# Mutating a nanobody against histidinol-phosphatase

The target is a bacterial histidinol-phosphatase.

Target sequence: MIANYHTHTARCHHADGTDREYVEAAIAAGMTTLGFSDHTPQFYPNGFVSNMRMTPEEAPEYVRSIRELAREYQDKIRIYVGFEAEYWPRMFGKLWEYCRELGVDYLILGQHFYDGDNTLYFGSRLEEKEMLTLYVDRVLEALSTGCFSYVAHPDLPNFVGDPAWYSSEMRRLCEGAKKMNVPLEVNMLGFVGHRQYPCERFFKIAREVGNEIVLGCDAHTPKSLSDIESQNALLTFANRLGLSPLPEISLRAV

Starting nanobody, numbered sequentially like the target: QVQLVESGGGSVQAGGSLRLSCAASGNLSSNGDLGWFRQAPGKEREGVAALLLAFGFTYYADSVKGRFTVSLDNAKNTVYLQMNSLKPEDTALYYCAATKESYFQGKIREDDFDYWGQGTQVTVSA

Nothing here is measured in an assay; all structures and effects on binding are model predictions.

## A54N and G106N

What do A54N and G106N do to the starting design? Predicted affinity is far lower, so both are dropped. The binder's Ala54, in CDR2, originally hydrogen-bonds through its backbone to the target's Arg195, while Gly106, in CDR3, grazes target residues 118–120. Larger side chains may crowd these spots, but the variant has no reliable modelled pose to check.

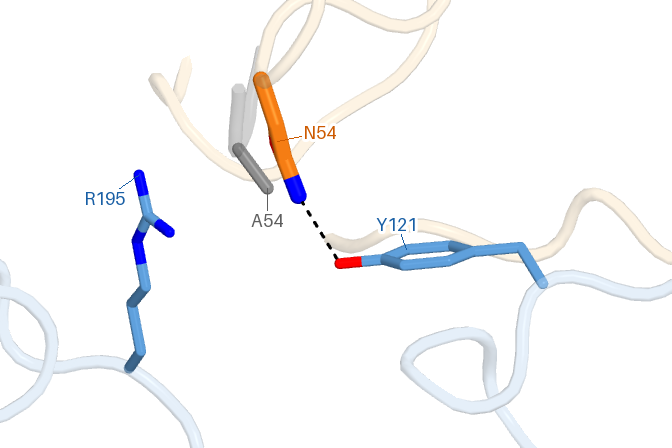
A54N beside the target's Tyr121 and Arg195, with the old side chain gray, the new one orange and target residues blue. These views use one predicted model apiece and draw its polar contacts as dashes; some don't hold up in repeat predictions, and the text doesn't count them.

## F55E and Q105R

How do F55E and Q105R fare? The pair ranks higher and becomes the running best. In CDR2, Glu55 gives up phenylalanine's packing on the target's His14, Met52 and Phe113, but keeps the backbone hydrogen bond to His14, reaches His112 and adds a hydrogen bond to Tyr121. A carboxylate plausibly suits these polar rings.

In CDR3, Arg105 lies against the target's Leu120 and Met131 and bonds to Arg125's backbone, as glutamine did, though a hydrogen bond to Ser124 goes. Either mutation could supply the gain.

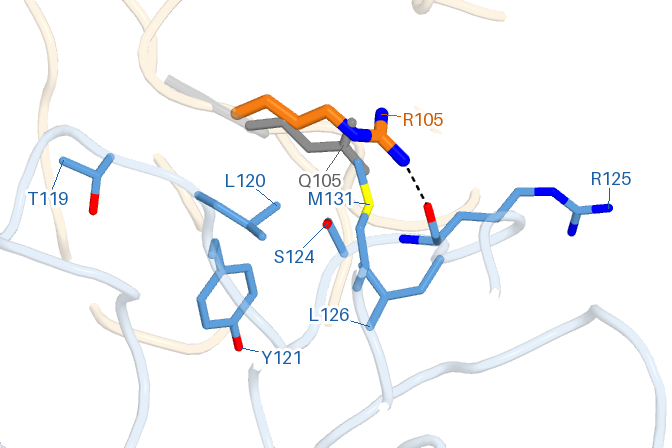
Q105R among target residues including Leu120, Ser124, Arg125 and Met131.

## L52I and L53T

What follows from L52I and L53T in CDR2? Predicted affinity is essentially unchanged, and neither is kept. Leu52 rests on the target's Phe113 and Tyr121, whereas isoleucine reaches only Tyr121, apparently enough here. Neither leucine nor threonine at 53 makes lasting contact.

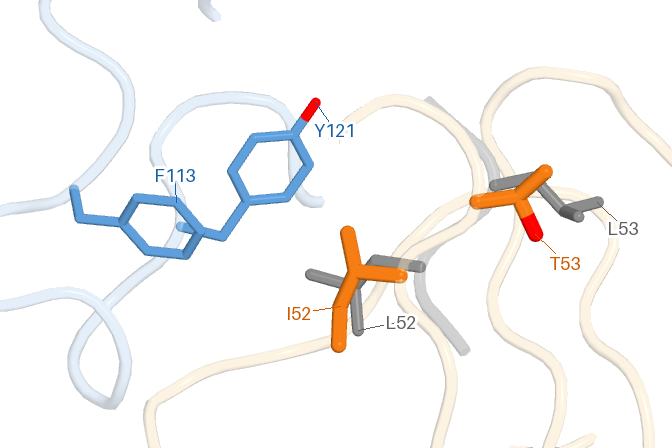
L52I and L53T with the target's Phe113 and Tyr121.

## S30A and F104G

Where do S30A and F104G leave the binder? It is predicted to bind much more weakly, so the running best stands. In CDR1, Ala30 loses serine's hydrogen bond to the target's Gly193 backbone. In CDR3, Gly104 keeps the backbone pairing with the target's Tyr121 but has no ring to cover Phe113, Asn118 and Tyr121. That missing surface is the likelier cause, and new packing by the binder's Ala54 and Glu55 seems unable to replace it.

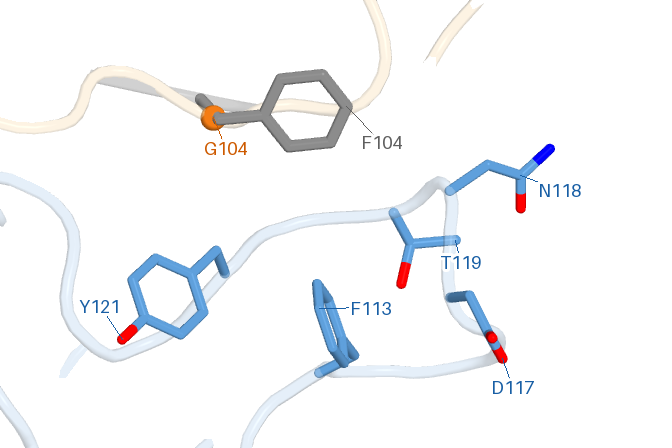
F104G with target residues including Phe113, Asn118 and Tyr121.

## S102R and R105N

What is the effect of S102R with R105N? It is a large predicted loss, and both are discarded. The binder's Ser102 sits against the target's Tyr121 and Ser124, pairing backbones with Arg125. Arginine there adds bulk and positive charge, while Asn105 may be too short to span Leu120 and Met131. Without a trustworthy pose, these remain guesses.

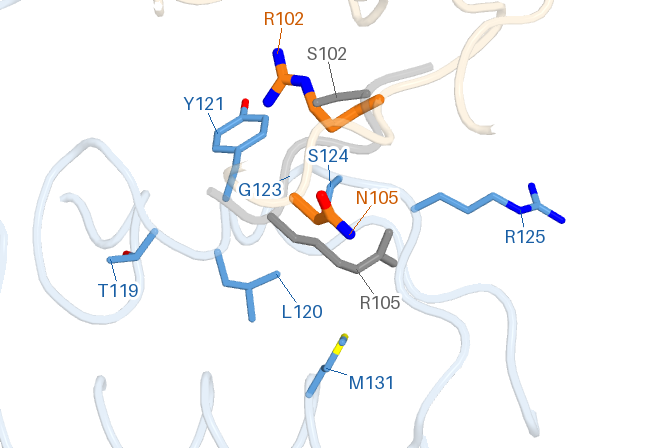
S102R and R105N laid onto the earlier design's pose, near the target's Leu120, Tyr121, Ser124, Arg125 and Met131.

## F57P and Y103R

How does the nanobody respond to F57P and Y103R? Its rank barely moves, and the running best stays. CDR2's Phe57 touches the target's Phe48, Met52, Phe113, Asp117 and Asn118; proline retains only Met52. CDR3's Tyr103 leans on the target's Arg125, where arginine brings like charges together. Both changes look costly, but new hydrogen bonds from the binder's Ser30 and Asn31 may compensate.

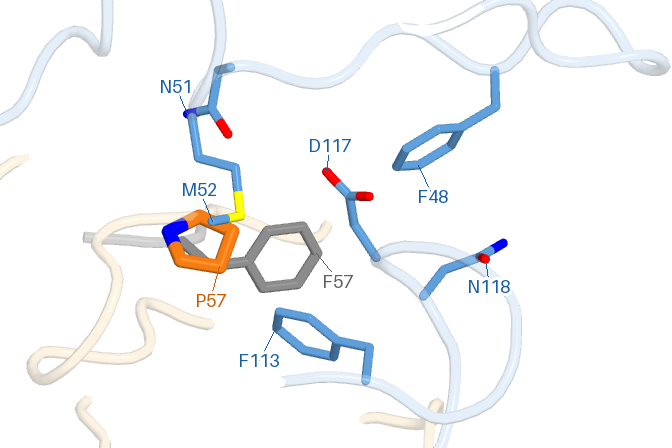
F57P with target residues including Phe48, Met52, Phe113, Asp117 and Asn118.

## E55N and F57Y

What comes of E55N and F57Y? The predicted effect is strongly negative, so neither is carried forward. Asparagine is shorter than Glu55 and uncharged, and might miss the target's Tyr121. Tyrosine adds a hydroxyl to a ring already surrounded by target residues. The model cannot place this variant convincingly, leaving the cause open.

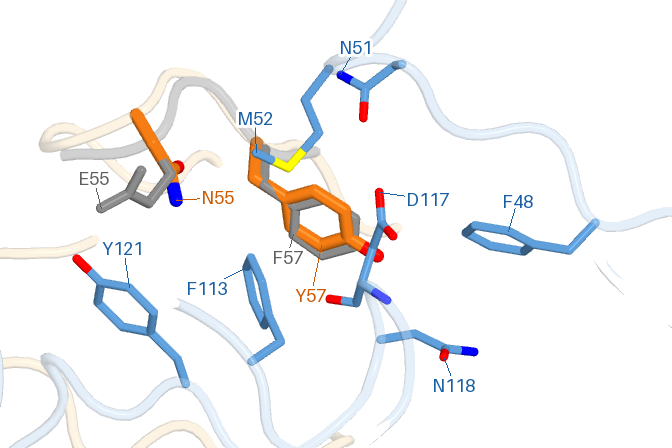
E55N and F57Y laid onto the earlier design's pose, near target residues including Met52, Phe113, Asn118 and Tyr121.

## S30E and R105M

What happens with S30E and R105M? Predicted affinity holds about level, and the pair is set aside. Glu30 loses serine's bond to the target's Gly193. Met105 loses the bond to Arg125's backbone but still lies along Leu120 and Met131, suggesting that a long, partly greasy side chain matters more here than charge. The binder's Tyr59 and Phe104 also gain contacts, which may mask a cost.

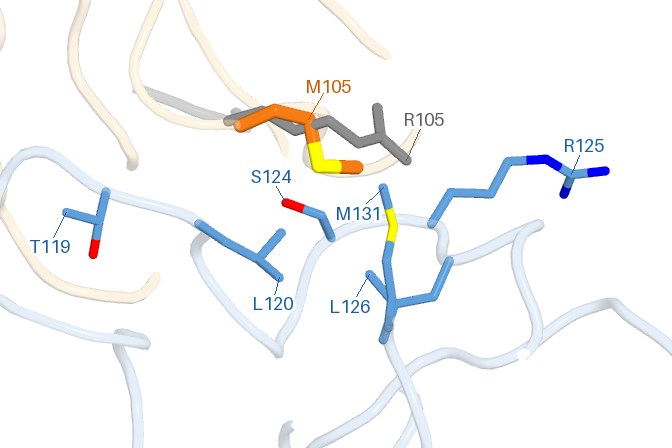
R105M among target residues including Leu120, Arg125 and Met131.

## S30V and F57H

How do S30V and F57H compare with the running best? They give a predicted gain, and this variant takes its place. Val30 only brushes the target's Gly193 and Arg195, so serine's hydrogen bond looks dispensable. His57 lets go of the target's Phe48 but still sits on Met52, Phe113 and Asp117, adding hydrogen bonds to Asn118 and the Asp117 backbone. A polar ring seems well matched to this mixed surface, though Val30 may contribute too.

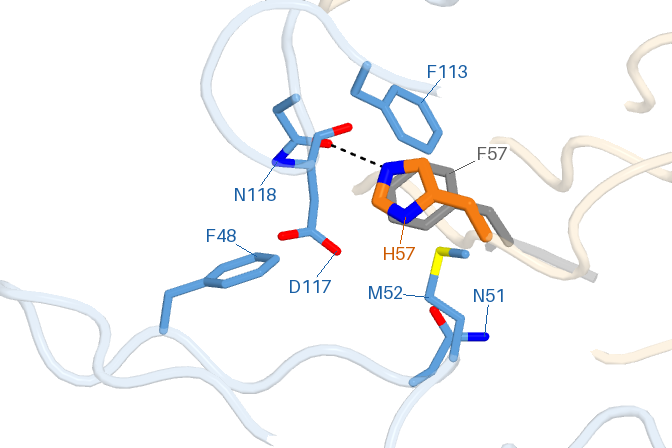
F57H with target residues including Met52, Phe113, Asp117 and Asn118.

## H57F and D111S

What do H57F and D111S change? Predicted affinity is lower, so His57 and Asp111 stay. Phenylalanine packs much as histidine does but cannot make its hydrogen bonds to the target's Asp117 and Asn118. CDR3 position 111 has no stable target contact either way. This points to histidine's bonds, although an indirect effect of D111S is possible.

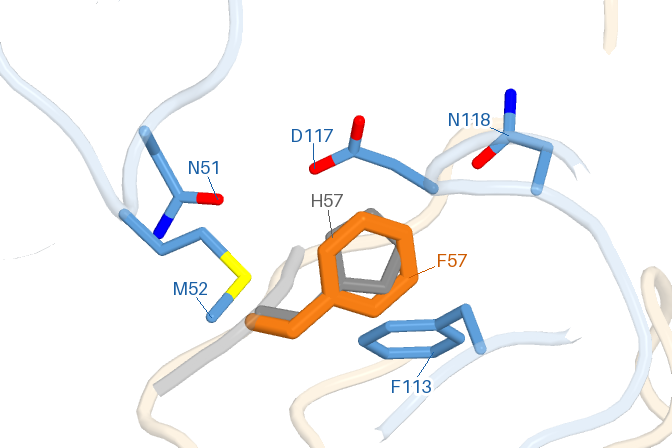
H57F with target residues including Asp117 and Asn118.

## G56N and H57Y

How does G56N combined with H57Y perform? It ranks lower and is not adopted. In CDR2, Asn56 leans on the target's His14 and loses glycine's backbone bond to Asn51, while neighboring Glu55 loses its own to His14. Tyr57 keeps histidine's packing and the Asp117 bond, but not the one to Asn118. Either change could explain the drop.

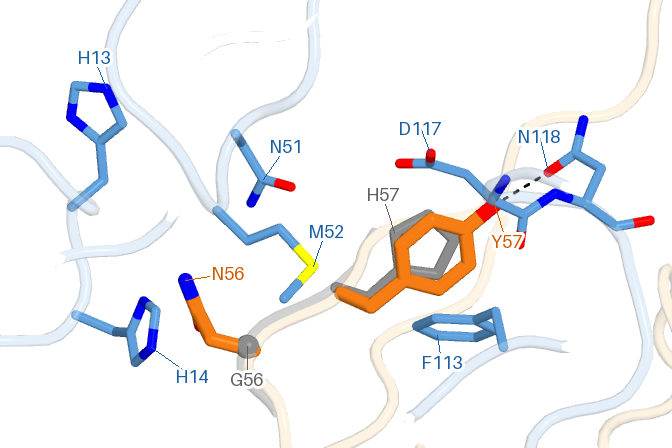
G56N and H57Y with target residues including His14, Asn51, Asp117 and Asn118.

## T58I and S102R

What do T58I and S102R bring? The variant is predicted to bind far more weakly and is dropped. In CDR2, Ile58 keeps threonine's packing and backbone bond with the target's Asn51, but lacks a hydroxyl for the side-chain bond. Arg102 preserves serine's contacts, yet the binder's Asn31, Gly56 and Glu101 lose contacts with the target's Arg195, Asn51 and Asn158, respectively. The bulkier residues may shift the loops.

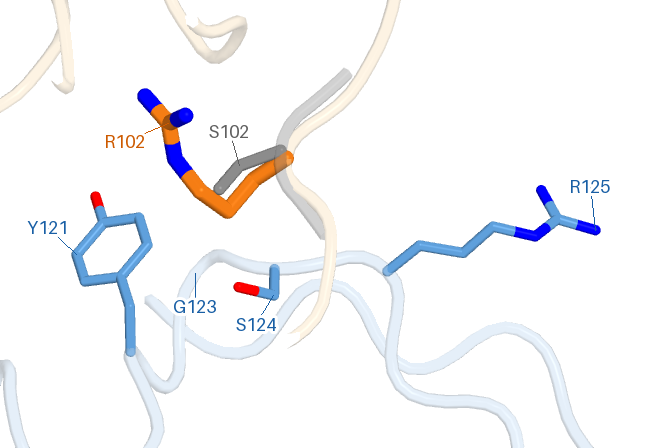
S102R with the target's Tyr121, Gly123, Ser124 and Arg125.

## E101Y and S102N

What is the outcome of E101Y with S102N? It ranks far below the running best, which stays. CDR3's Glu101 forms a salt bridge with the target's Arg125 and a hydrogen bond to Asn158. Tyrosine removes that charge, and asparagine enlarges position 102. Both are plausible costs, but no dependable pose emerges to separate them.

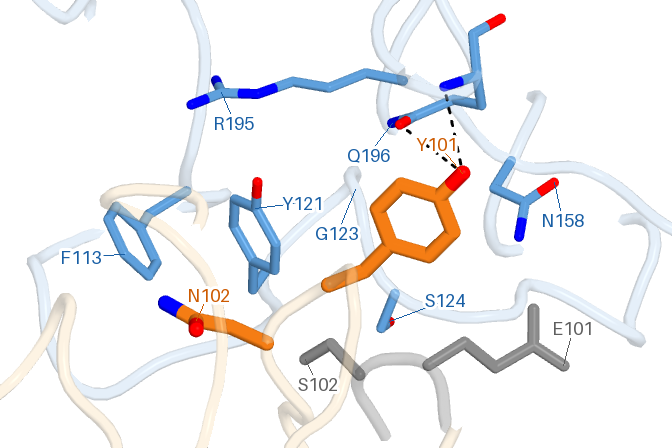
E101Y and S102N with target residues including Tyr121, Ser124 and Asn158.

## G56S and Y103F

Do G56S and Y103F make a difference? The predicted effect is about neutral, and neither is kept. Ser56 touches the target's His14 and retains the backbone bond to Asn51, although Glu55's bond to His14 disappears. Phe103 rests on the target's Arg125 as tyrosine does, suggesting the hydroxyl adds little.

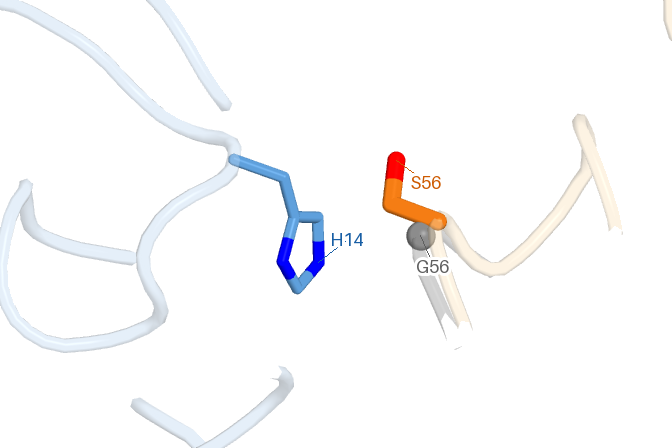
G56S beside the target's His14.

## G56L and S102D

How do G56L and S102D turn out? Predicted affinity is much lower, and the running best is unchanged. Leu56 keeps the bond to the target's Asn51 and presses on His14, which again loses its bond to Glu55. Asp102 still pairs with the target's Arg125 backbone but leaves Tyr121.

The binder's Asn31 and Glu101 lose the same contacts as in the T58I and S102R variant, hinting that larger residues at 102 disturb their surroundings. A new salt bridge from Arg105 to the target's Glu128 does not appear to compensate.

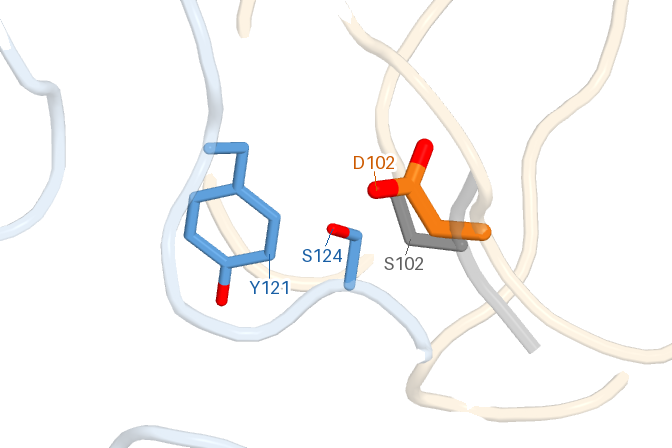
S102D with the target's Tyr121 and Ser124.

## The resulting design

The best design overall carries S30V, F55E, F57H and Q105R. It ranks far higher than the start, with a confidently modelled interface in which Arg105 also hydrogen-bonds to the target's Ser124.

Final sequence: QVQLVESGGGSVQAGGSLRLSCAASGNLSVNGDLGWFRQAPGKEREGVAALLLAEGHTYYADSVKGRFTVSLDNAKNTVYLQMNSLKPEDTALYYCAATKESYFRGKIREDDFDYWGQGTQVTVSA

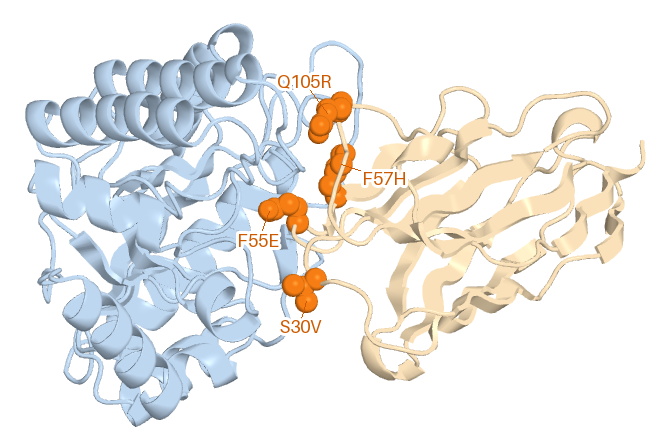
The whole final complex, with the target pale blue, the binder pale orange and side chains that differ from the start as orange spheres.

## What this target wants

The predictions favor an interface carried by binder positions 54–58 and 101–105, with Asn31 reaching the target's Arg195 and Gln196. Because mutations come in pairs, individual preferences are inferences.

In CDR2, they favor small residues at 54 and 56, glutamate at 55 bonding to the target's Tyr121, histidine at 57 bonding to Asp117 and Asn118, and threonine at 58 facing Asn51. In CDR3, they favor an acid at 101 for the target's Arg125, serine at 102, an aromatic ring at 104 over Phe113 and Tyr121, and a long side chain at 105 along Leu120 and Met131. Positions 30, 52, 53 and 103 look more forgiving.

The predictions argue most consistently against enlarging Ser102, since every variant that does so ranks far lower. They also discourage stripping the ring from 104, removing the charge at 101, and adding bulk at 54, 56 or 106.